# Binder design against a bacterial phytanoyl-CoA dioxygenase

## The chemical problem

The target, a bacterial phytanoyl-CoA dioxygenase (possibly one domain of it), offered a mixed surface. Greasy side chains lay beside histidines, arginines and acids, and exposed strand edges left backbone groups in need of partners. A binder had to cover the greasy parts, answer the charges and pair with the backbone all at once. Everything below about structure and binding was predicted by computer; nothing was measured.

Target sequence: MDTDQVLLSQCHHNCVMTKAPGYSSVTLWHQDIRYWRFEQPGLVSLWLALGRETEENGALKIIPGSHRMAFTHDRLDDAKFLKPELPENQALIATARNVELEPGDALLFHAQAFHAAGRNTTDRTKLSCVFTYHAAHNAPVPGTRSAQYASIPVG

Starting binder, 77 residues: MLRPVTLEVTLDPIENGIKITIKYKGSSKEKTLTLKEFFDFIKYNGVLILGKDGKSARLTIMVRDEDDLDFFFFFDF

Predicted starting complex, target first:
């Protein structure tokens, strides 16, 4: 296998995501990499909007540049979400951008990027597709869920 | 203090990669990247919003001021 090749993970994301009206929850500020086991944290996810995504229907919020910041563990709770009461975290969250998308638009983001979402306050379900990619030389850790299915070459 | 700034980007697929064009302050610069180099470009910058046509995109970078942004465009890109 070409070590410069980009691969699609079959283990992470690779699904349709829904956010239903009325029962949707907020998604707290987190980094996806905390749930994955790869040799290096540099994976990229593609979030494809199947319908319009807006602040009102729970579109993602993302903190640009957060993938390159170091975080001490005292900034995160036991579930690895940013603690909302800390002033340093509040200042960071204040730099977040809403990711508003038209149908067919996509967000590409680093696995270490902090992101969140509010509730869907509209009367329609929000639908998205999400895929995750990694370089061939960045292998999943054997014996973990990240290594359960082989990754698929892209291009 | 770092702040996010969004730049307009055009992506053009080519035989062995992707041509990326950034326009800023009346200037236009382009680079040709392999797929792996494009993947690394996303990893370094962290966020890219790709329009449904697969060609128009928005790149968000973190800068302290306009001098940082000028340096990124005129020297780093």
């Amino acid at each position: 296998m070409d070590t410069d090749q980009v691969l699609l993970s079959q283990c992470h994301h690779n699904c349709v995501m829904t956010k239903a009206p009325g029962y949707s929850s907020v998604t707290l500020w987190h980094q996806d990499i905390r749930y994955w086991r790869f040799e290096q944290p540099g994976l990229v996810s593609l979030w494809l909007a199947l319908g319009r995504e807006t602040e009102e229907n729970g579109a993602l919020k993302i903190i640009p540049g957060s993938h390159r910041m170091a975080f001490t563990h005292d900034r995160l709770d036991d579930a690895k979400f940013l603690k909302p009461e800390l002033p340093e975290n509040q200042a960071l969250i204040a730099t977040a951008r809403n990711v508003e998308l038209e149908p067919g638009d996509a967000l590409l983001f680093h696995a270490q990027a902090f992101h969140a979402a509010g509730r869907n306050t509209t009367d329609r379900t929000k639908l998205s597709c999400v895929f995750t990619y990694h370089a061939a030389h960045n292998a999943p850790v054997p014996g973990t869920r990240s290594a359960q299915y082989a990754s698929i070459p892209v291009g | 203090m770092l702040r996010p700034v969004t730049l307009e980007v055009t992506l053009d697929p080519i035989e062995n990669g992707i041509k990326i064009t950034i326009k800023y302050k009346g200037s236009s610069k382009e680079k040709t990247l392999t797929l792996k180099e494009f993947f690394d470009f996303i990893k370094y910058n962290g966020v890219l919003i790709l329009g449904k046509d697969g060609k128009s995109a928005r790149l968000t970078i973190m800068v302290r001021d306009e001098d940082d942004l000028d340096f990124f465009f005129f020297f780093d890109f």

The target's Val6, Val44 and Leu108 were greasy, Pro64 formed a nonpolar bump in a loop, Arg68 and Arg97 were positive, and Asp4 and Asp105 were negative. The starting binder met this surface with helix 1, strands 1, 4 and 5, and the loops around strand 4. Each design below changed the incumbent, meaning the best design so far.

## Both ends of strand 4

The first substitution was Gly51Lys, in the loop after strand 4. Gly51 had only grazed the target's Gly104 and Asp105. In the model, Gly51Lys rendered the binder stickier toward the target, and it became the incumbent. Lys51 lay against Asp105 and formed a salt bridge with it. The likely reason is charge: a positive side chain now faced a negative one.

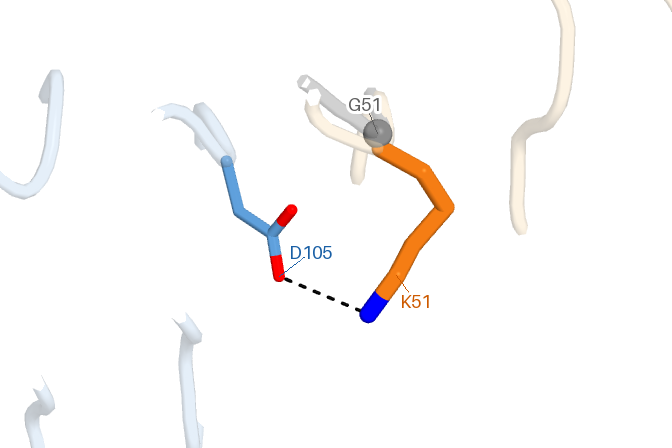
Close-up of Gly51Lys, with the old side chain in gray, the new one in orange and the target's Asp105 in blue. Dashes in these pictures mark polar contacts in a single prediction; the text follows the consensus of the predictions, so the two can differ.

Gly46Ser changed the loop between helix 1 and strand 4. There, the backbone of Gly46 had hydrogen-bonded to the target's His67 and paired with the backbone of His110. The Gly46Ser variant was predicted to bind the target worse, so the incumbent stayed. Ser46 packed against His67, and the binder's Lys43 picked up Val44, but both backbone hydrogen bonds were gone. Their loss probably outweighed the added packing.

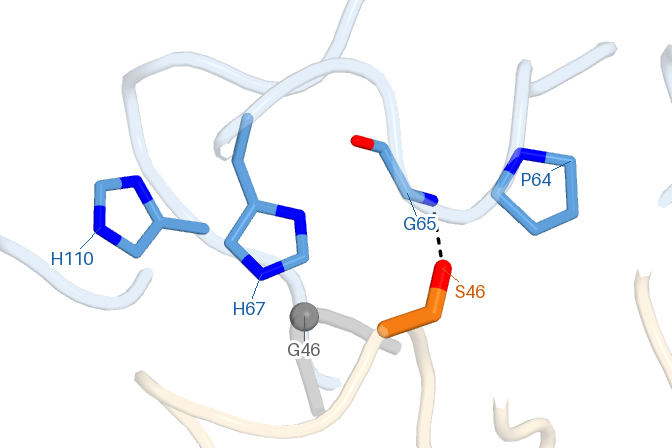
Close-up of Gly46Ser, with the target's Pro64, Gly65, His67 and His110.

The next design joined Asn45Gln, at the end of helix 1, with Leu48Arg, in strand 4. Asn45 had made only slight contact with the target's His67, while Leu48 had packed on Leu108 and paired with its backbone. Asn45Gln with Leu48Arg on the target: a probable severe impairment, and the incumbent was kept. The model gave no trustworthy placement, so new contacts could not be read. A charged arginine in place of a greasy leucine beside Leu108 is a plausible cause, though the two substitutions were not separated.

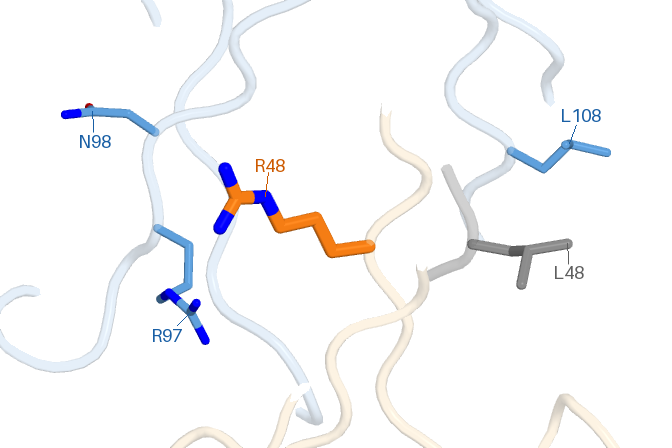
Close-up of Leu48Arg, laid onto the earlier design's pose, with the target's Arg97, Asn98 and Leu108.

## Helix 1 and the strands over Pro64

Ile42Gly fell in the middle of helix 1, where Ile42 had packed on the target's Val44. With Ile42Gly, the binder was predicted to hold the target far less firmly, and the incumbent was unchanged. No reliable pose emerged. Glycine has no side chain with which to cover Val44, and it also tends to loosen helices; either could have contributed.

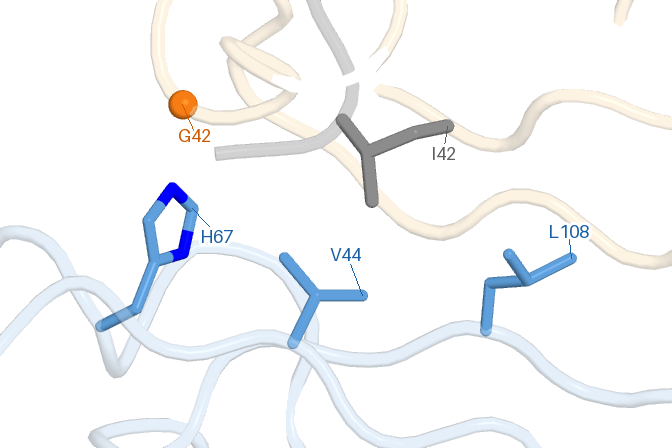
Close-up of Ile42Gly, laid onto the earlier design's pose, with the target's Val44, His67 and Leu108.

Val5Asn and Met62Pro were made together, in strands 1 and 5. Val5 had just brushed the target's Arg97, and Met62 had packed on Pro64 and Gly65. Where these two were made, the binder's computed affinity slipped a long way, and the design was dropped. Its pose was too uncertain to show what replaced the old contacts. Proline fits poorly within a strand, which may explain much of the loss, but the share due to Val5Asn is unknown.

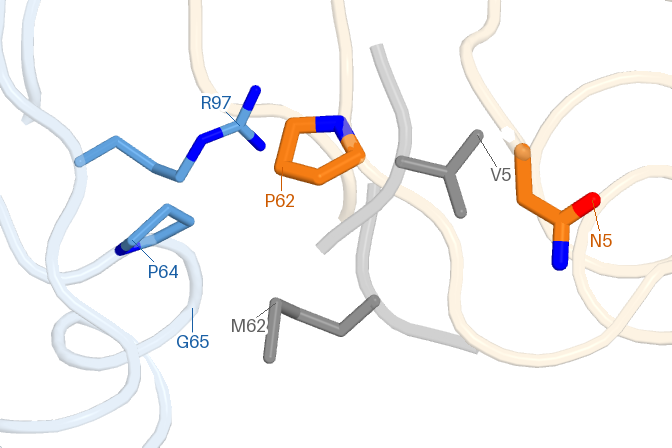
Close-up of Met62Pro and Val5Asn, laid onto the earlier design's pose, with the target's Pro64, Gly65 and Arg97.

Thr60Ile also lay in strand 5, where Thr60 had packed on the target's Pro64. In terms of predicted binding, Thr60Ile was a large improvement over the running best, and it became the incumbent. Ile60 still packed on Pro64, while the binder's Pro4 and Met62 now reached Thr95 as well. Isoleucine is larger and greasier than threonine, which probably suited the nonpolar proline.

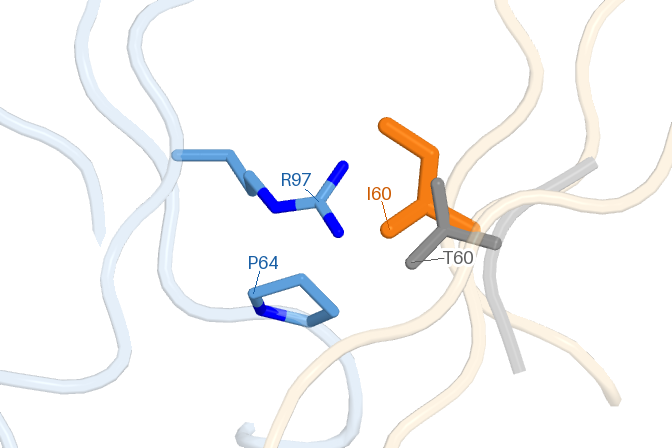
Close-up of Thr60Ile, with the target's Pro64 and Arg97.

Leu2Arg and Ile60Val followed as a pair. Leu2, near the start of the chain, had skimmed the target's Met69 and Thr95, and Ile60 had packed on Pro64. In the model, the pair rendered the binder no more or less sticky toward the target, and the incumbent stayed. Arg2 made the same glancing contacts and Val60 still covered Pro64, although Gly46 lost its backbone hydrogen bond to His67. Valine is nonpolar like isoleucine and only a little smaller, which fits the even result.

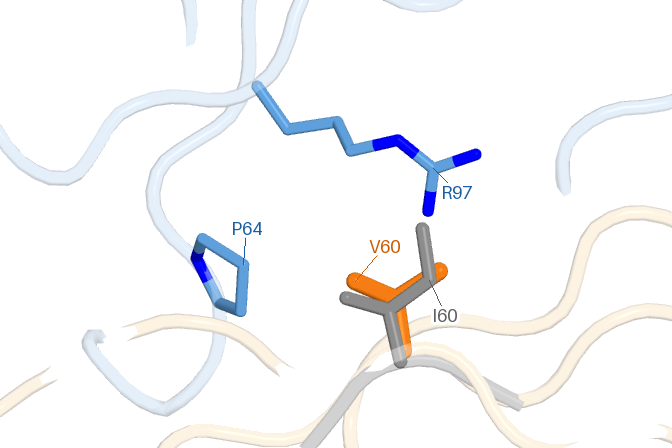
Close-up of Ile60Val, with the target's Pro64 and Arg97.

## Strand 4, strand 5 and their loops

Leu50Glu was made in strand 4. Leu50 had paired with the backbone of the target's Ala106, with no side-chain contact of note. The Leu50Glu variant was predicted to bind the target much worse, and it was not carried forward. The pairing with Ala106 survived, and the binder's Leu35 even gained Val6, so the contacts do not explain the drop. Placing a negative charge where a greasy side chain had been may have carried the cost.

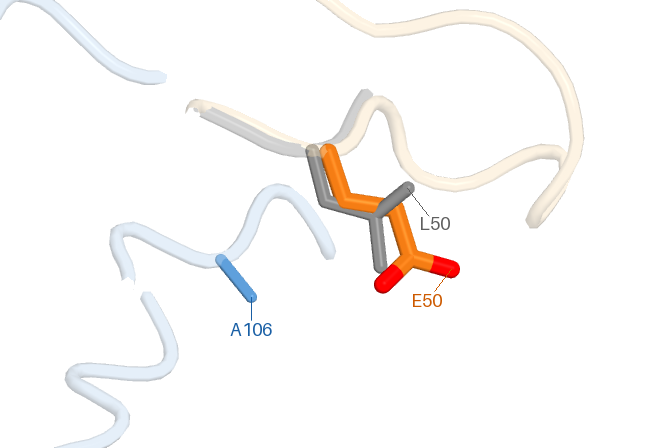
Close-up of Leu50Glu, with the target's Ala106.

Gly46Val was then combined with Met62Tyr. Gly46 had held the target's His67 and His110 through its backbone, and Met62 had packed on Pro64 and Thr95. Gly46Val with Met62Tyr on the target: a probable impairment, and a large one, so the incumbent remained. The prediction did not commit to a binding pose. Both new side chains are bulkier than the old ones and may not have fitted, but neither can be blamed alone.

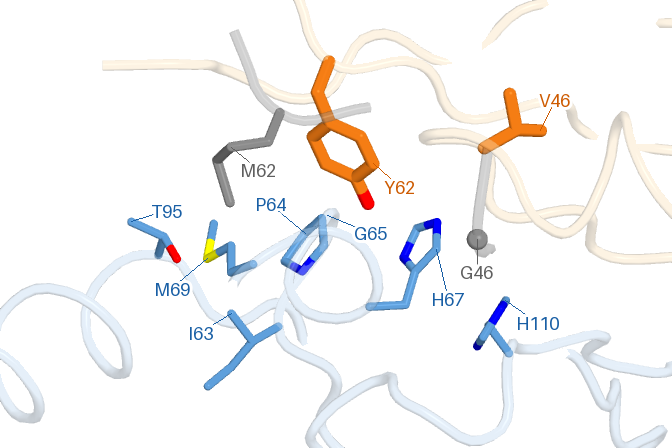
Close-up of Met62Tyr and Gly46Val, with the target's Ile63, Pro64, Gly65, His67, Met69, Thr95 and His110.

Lys51Gly came together with Met62Trp. Lys51 had its salt bridge to the target's Asp105, and Met62 its packing on Pro64 and Thr95. With both substitutions, the binder was predicted to hold the target far less firmly, and the incumbent stood. Gly51 merely grazed Gly104 and Asp105, while Trp62 packed on Pro64, Gly65 and Met69 but no longer on Thr95. Loss of the salt bridge was probably part of the cost; the share due to tryptophan was not isolated.

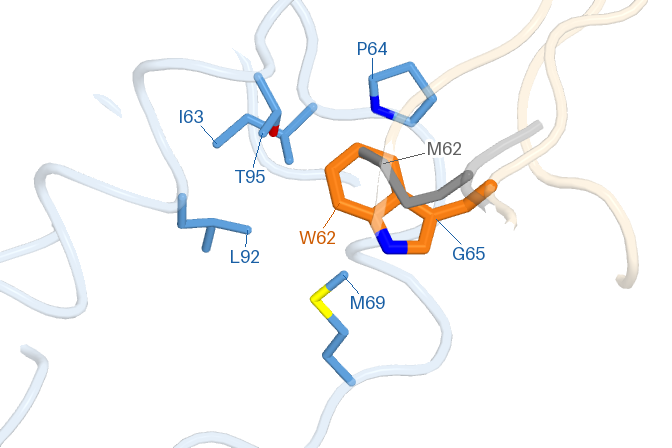
Close-up of Met62Trp, with the target's Ile63, Pro64, Gly65, Met69, Leu92 and Thr95.

Thr6Trp was in strand 1, where Thr6 had hydrogen-bonded to the target's Arg97. Where Thr6Trp was made, the binder's expected affinity slipped badly, and the substitution was discarded. Trp6 packed on Arg97 without the hydrogen bond. Elsewhere, Leu35 gained Val6, Met62 exchanged Thr95 for Gly65, and Leu48 lost its packing on Leu108. A small polar side chain had given way to a very bulky one, which may have disturbed its surroundings.

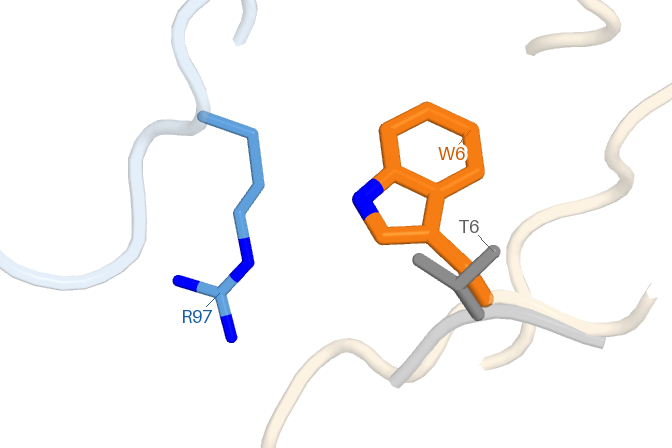
Close-up of Thr6Trp, with the target's Arg97.

Ile61Met was made in strand 5, at a residue that had touched the target's Pro64 only lightly. In terms of predicted binding, Ile61Met was a long step backward from the running best, which was retained. Met61 had no lasting contact with the target, Lys36 lost Val6, and Gly46 lost its backbone hydrogen bond to His67. These small changes do not account for so large a drop.

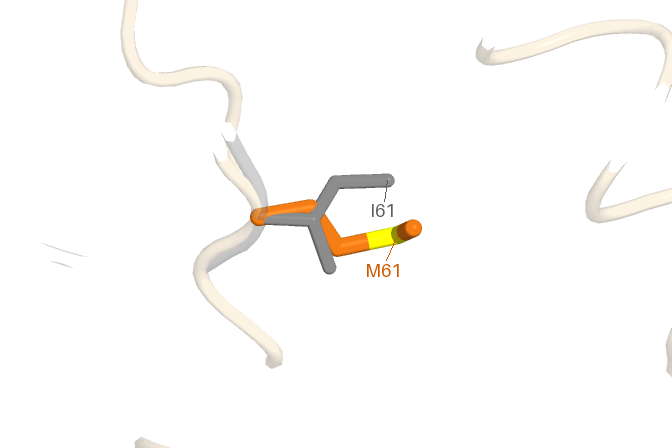
Close-up of Ile61Met, with no target residue close enough to be drawn.

## The helix face and the Asp105 loop

Phe39Asp was paired with Lys51Gly. Phe39, in helix 1, had packed on the target's Val6, Val44, Tyr133, His134 and Ala135, and Lys51 had kept its salt bridge to Asp105. In the model, the pair rendered the binder far less sticky toward the target, and the incumbent was kept. No dependable pose was found. Aspartate is small and charged, a poor replacement for phenylalanine in a largely greasy pocket, but the lost lysine may also have counted.

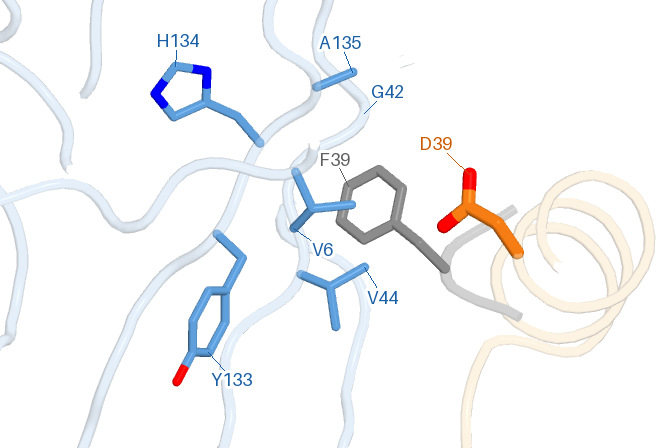
Close-up of Phe39Asp, with the target's Val6, Gly42, Val44, Tyr133, His134 and Ala135.

Lys51Tyr tested the same loop position alone, starting from the same salt bridge with the target's Asp105. The Lys51Tyr variant was predicted to bind the target much worse, and the incumbent did not change. Tyr51 only skirted Gly104 and Asp105. Leu35 gained Val6 and Met62 gained Gly65, but Pro4 lost its backbone hydrogen bond to Arg97. Tyrosine carries no positive charge to answer Asp105, which is the likeliest reason.

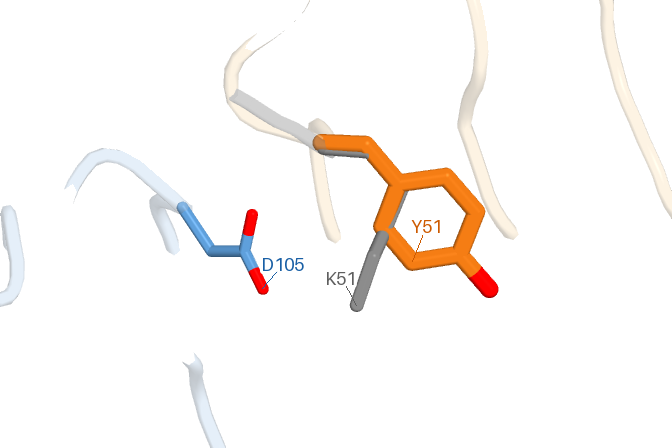
Close-up of Lys51Tyr, with the target's Asp105.

## Strand 1 and the end of helix 1

Pro4Ala was in strand 1. Pro4 had packed on the target's Pro64, Thr95 and Arg97, and its backbone had hydrogen-bonded to Arg97. Pro4Ala on the target: a probable wash, so the incumbent stayed. Ala4 kept Pro64 and Arg97 but lost Thr95 and the hydrogen bond. A small nonpolar side chain was apparently enough here.

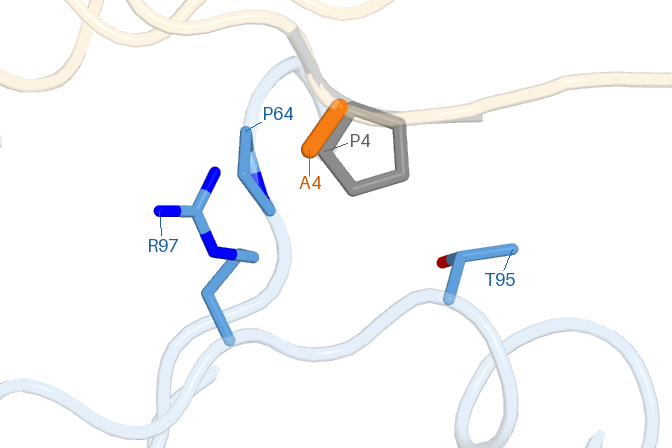
Close-up of Pro4Ala, with the target's Pro64, Thr95 and Arg97.

Lys43Met and Tyr44Lys were made side by side near the end of helix 1. Lys43 had packed on the target's Gly42 and His110, with a backbone hydrogen bond to His67. Tyr44 had packed on Arg68, with backbone hydrogen bonds to His67 and Arg68. With both substitutions, the binder was predicted to hold the target more firmly, and this design became the incumbent. Met43 kept all the contacts of Lys43; Lys44 kept the backbone bonds but not the packing. Leu35 gained Val6 and Phe38 gained Leu108, while Phe39 lost Ala135. Uncharged methionine may have suited its position better than lysine, but the two effects were not separated.

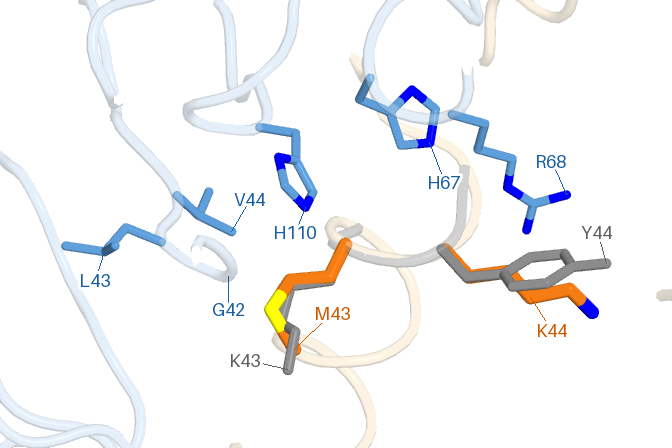
Close-up of Lys43Met and Tyr44Lys, with the target's Gly42, Leu43, Val44, His67, Arg68 and His110.

Lys44Arg then revisited one of those positions, where the backbone of Lys44 had hydrogen-bonded to the target's His67 and Arg68. Where Lys44Arg was made, the binder's modelled affinity was preserved, and the incumbent was kept. Arg44 retained the bond to His67 but not the one to Arg68. Both side chains are long and positive, which fits the even result.

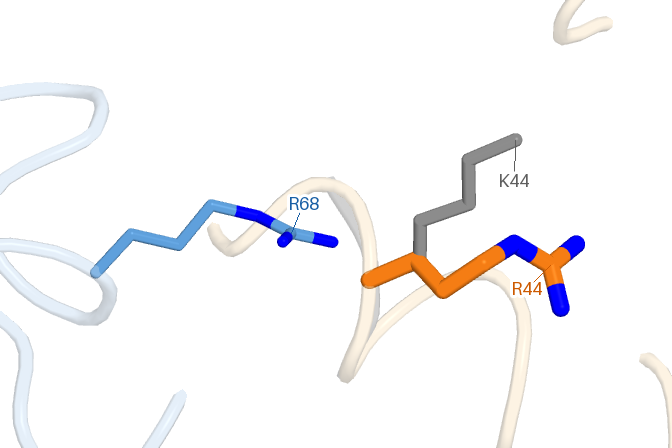
Close-up of Lys44Arg, with the target's Arg68.

## The final design

The overall best was the design carrying Gly51Lys, Thr60Ile, Lys43Met and Tyr44Lys, predicted to bind far better than the starting binder.

Final binder: MLRPVTLEVTLDPIENGIKITIKYKGSSKEKTLTLKEFFDFIMKNGVLILKKDGKSARLIIMVRDEDDLDFFFFFDF

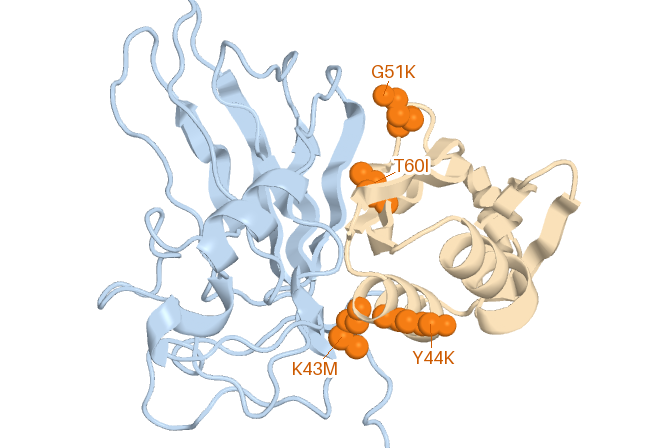
The whole final complex, with the target in pale blue, the binder in pale orange and the side chains that differ from the start as orange spheres.

## What this target wants from a binder

The predictions favored a greasy helix face: Leu35, Phe38, Phe39 and Ile42 over the target's Val6, Val44 and Leu108. Ile42 should not become glycine. A charge at Phe39 also looked unwise, though that was tested only alongside the loss of Lys51.

Opposite Asp105, they favored lysine at position 51; tyrosine alone did far worse. Over Pro64, they favored isoleucine at position 60, with valine about as good when paired with Leu2Arg. Position 4 tolerated alanine. Thr6, Leu50 and Ile61 were best left alone, although the contacts explain only the first in part.

Strand 4 paired with the target's backbone at Ala106 and Leu108, and Gly46 with that of His110. Serine at position 46 was worse, and valine failed in company. Leu48 and Met62 were best kept, with doubt, since their replacements were tried only in combinations. Methionine at 43 with lysine at 44 was favored as a pair, and arginine served as well as lysine at 44.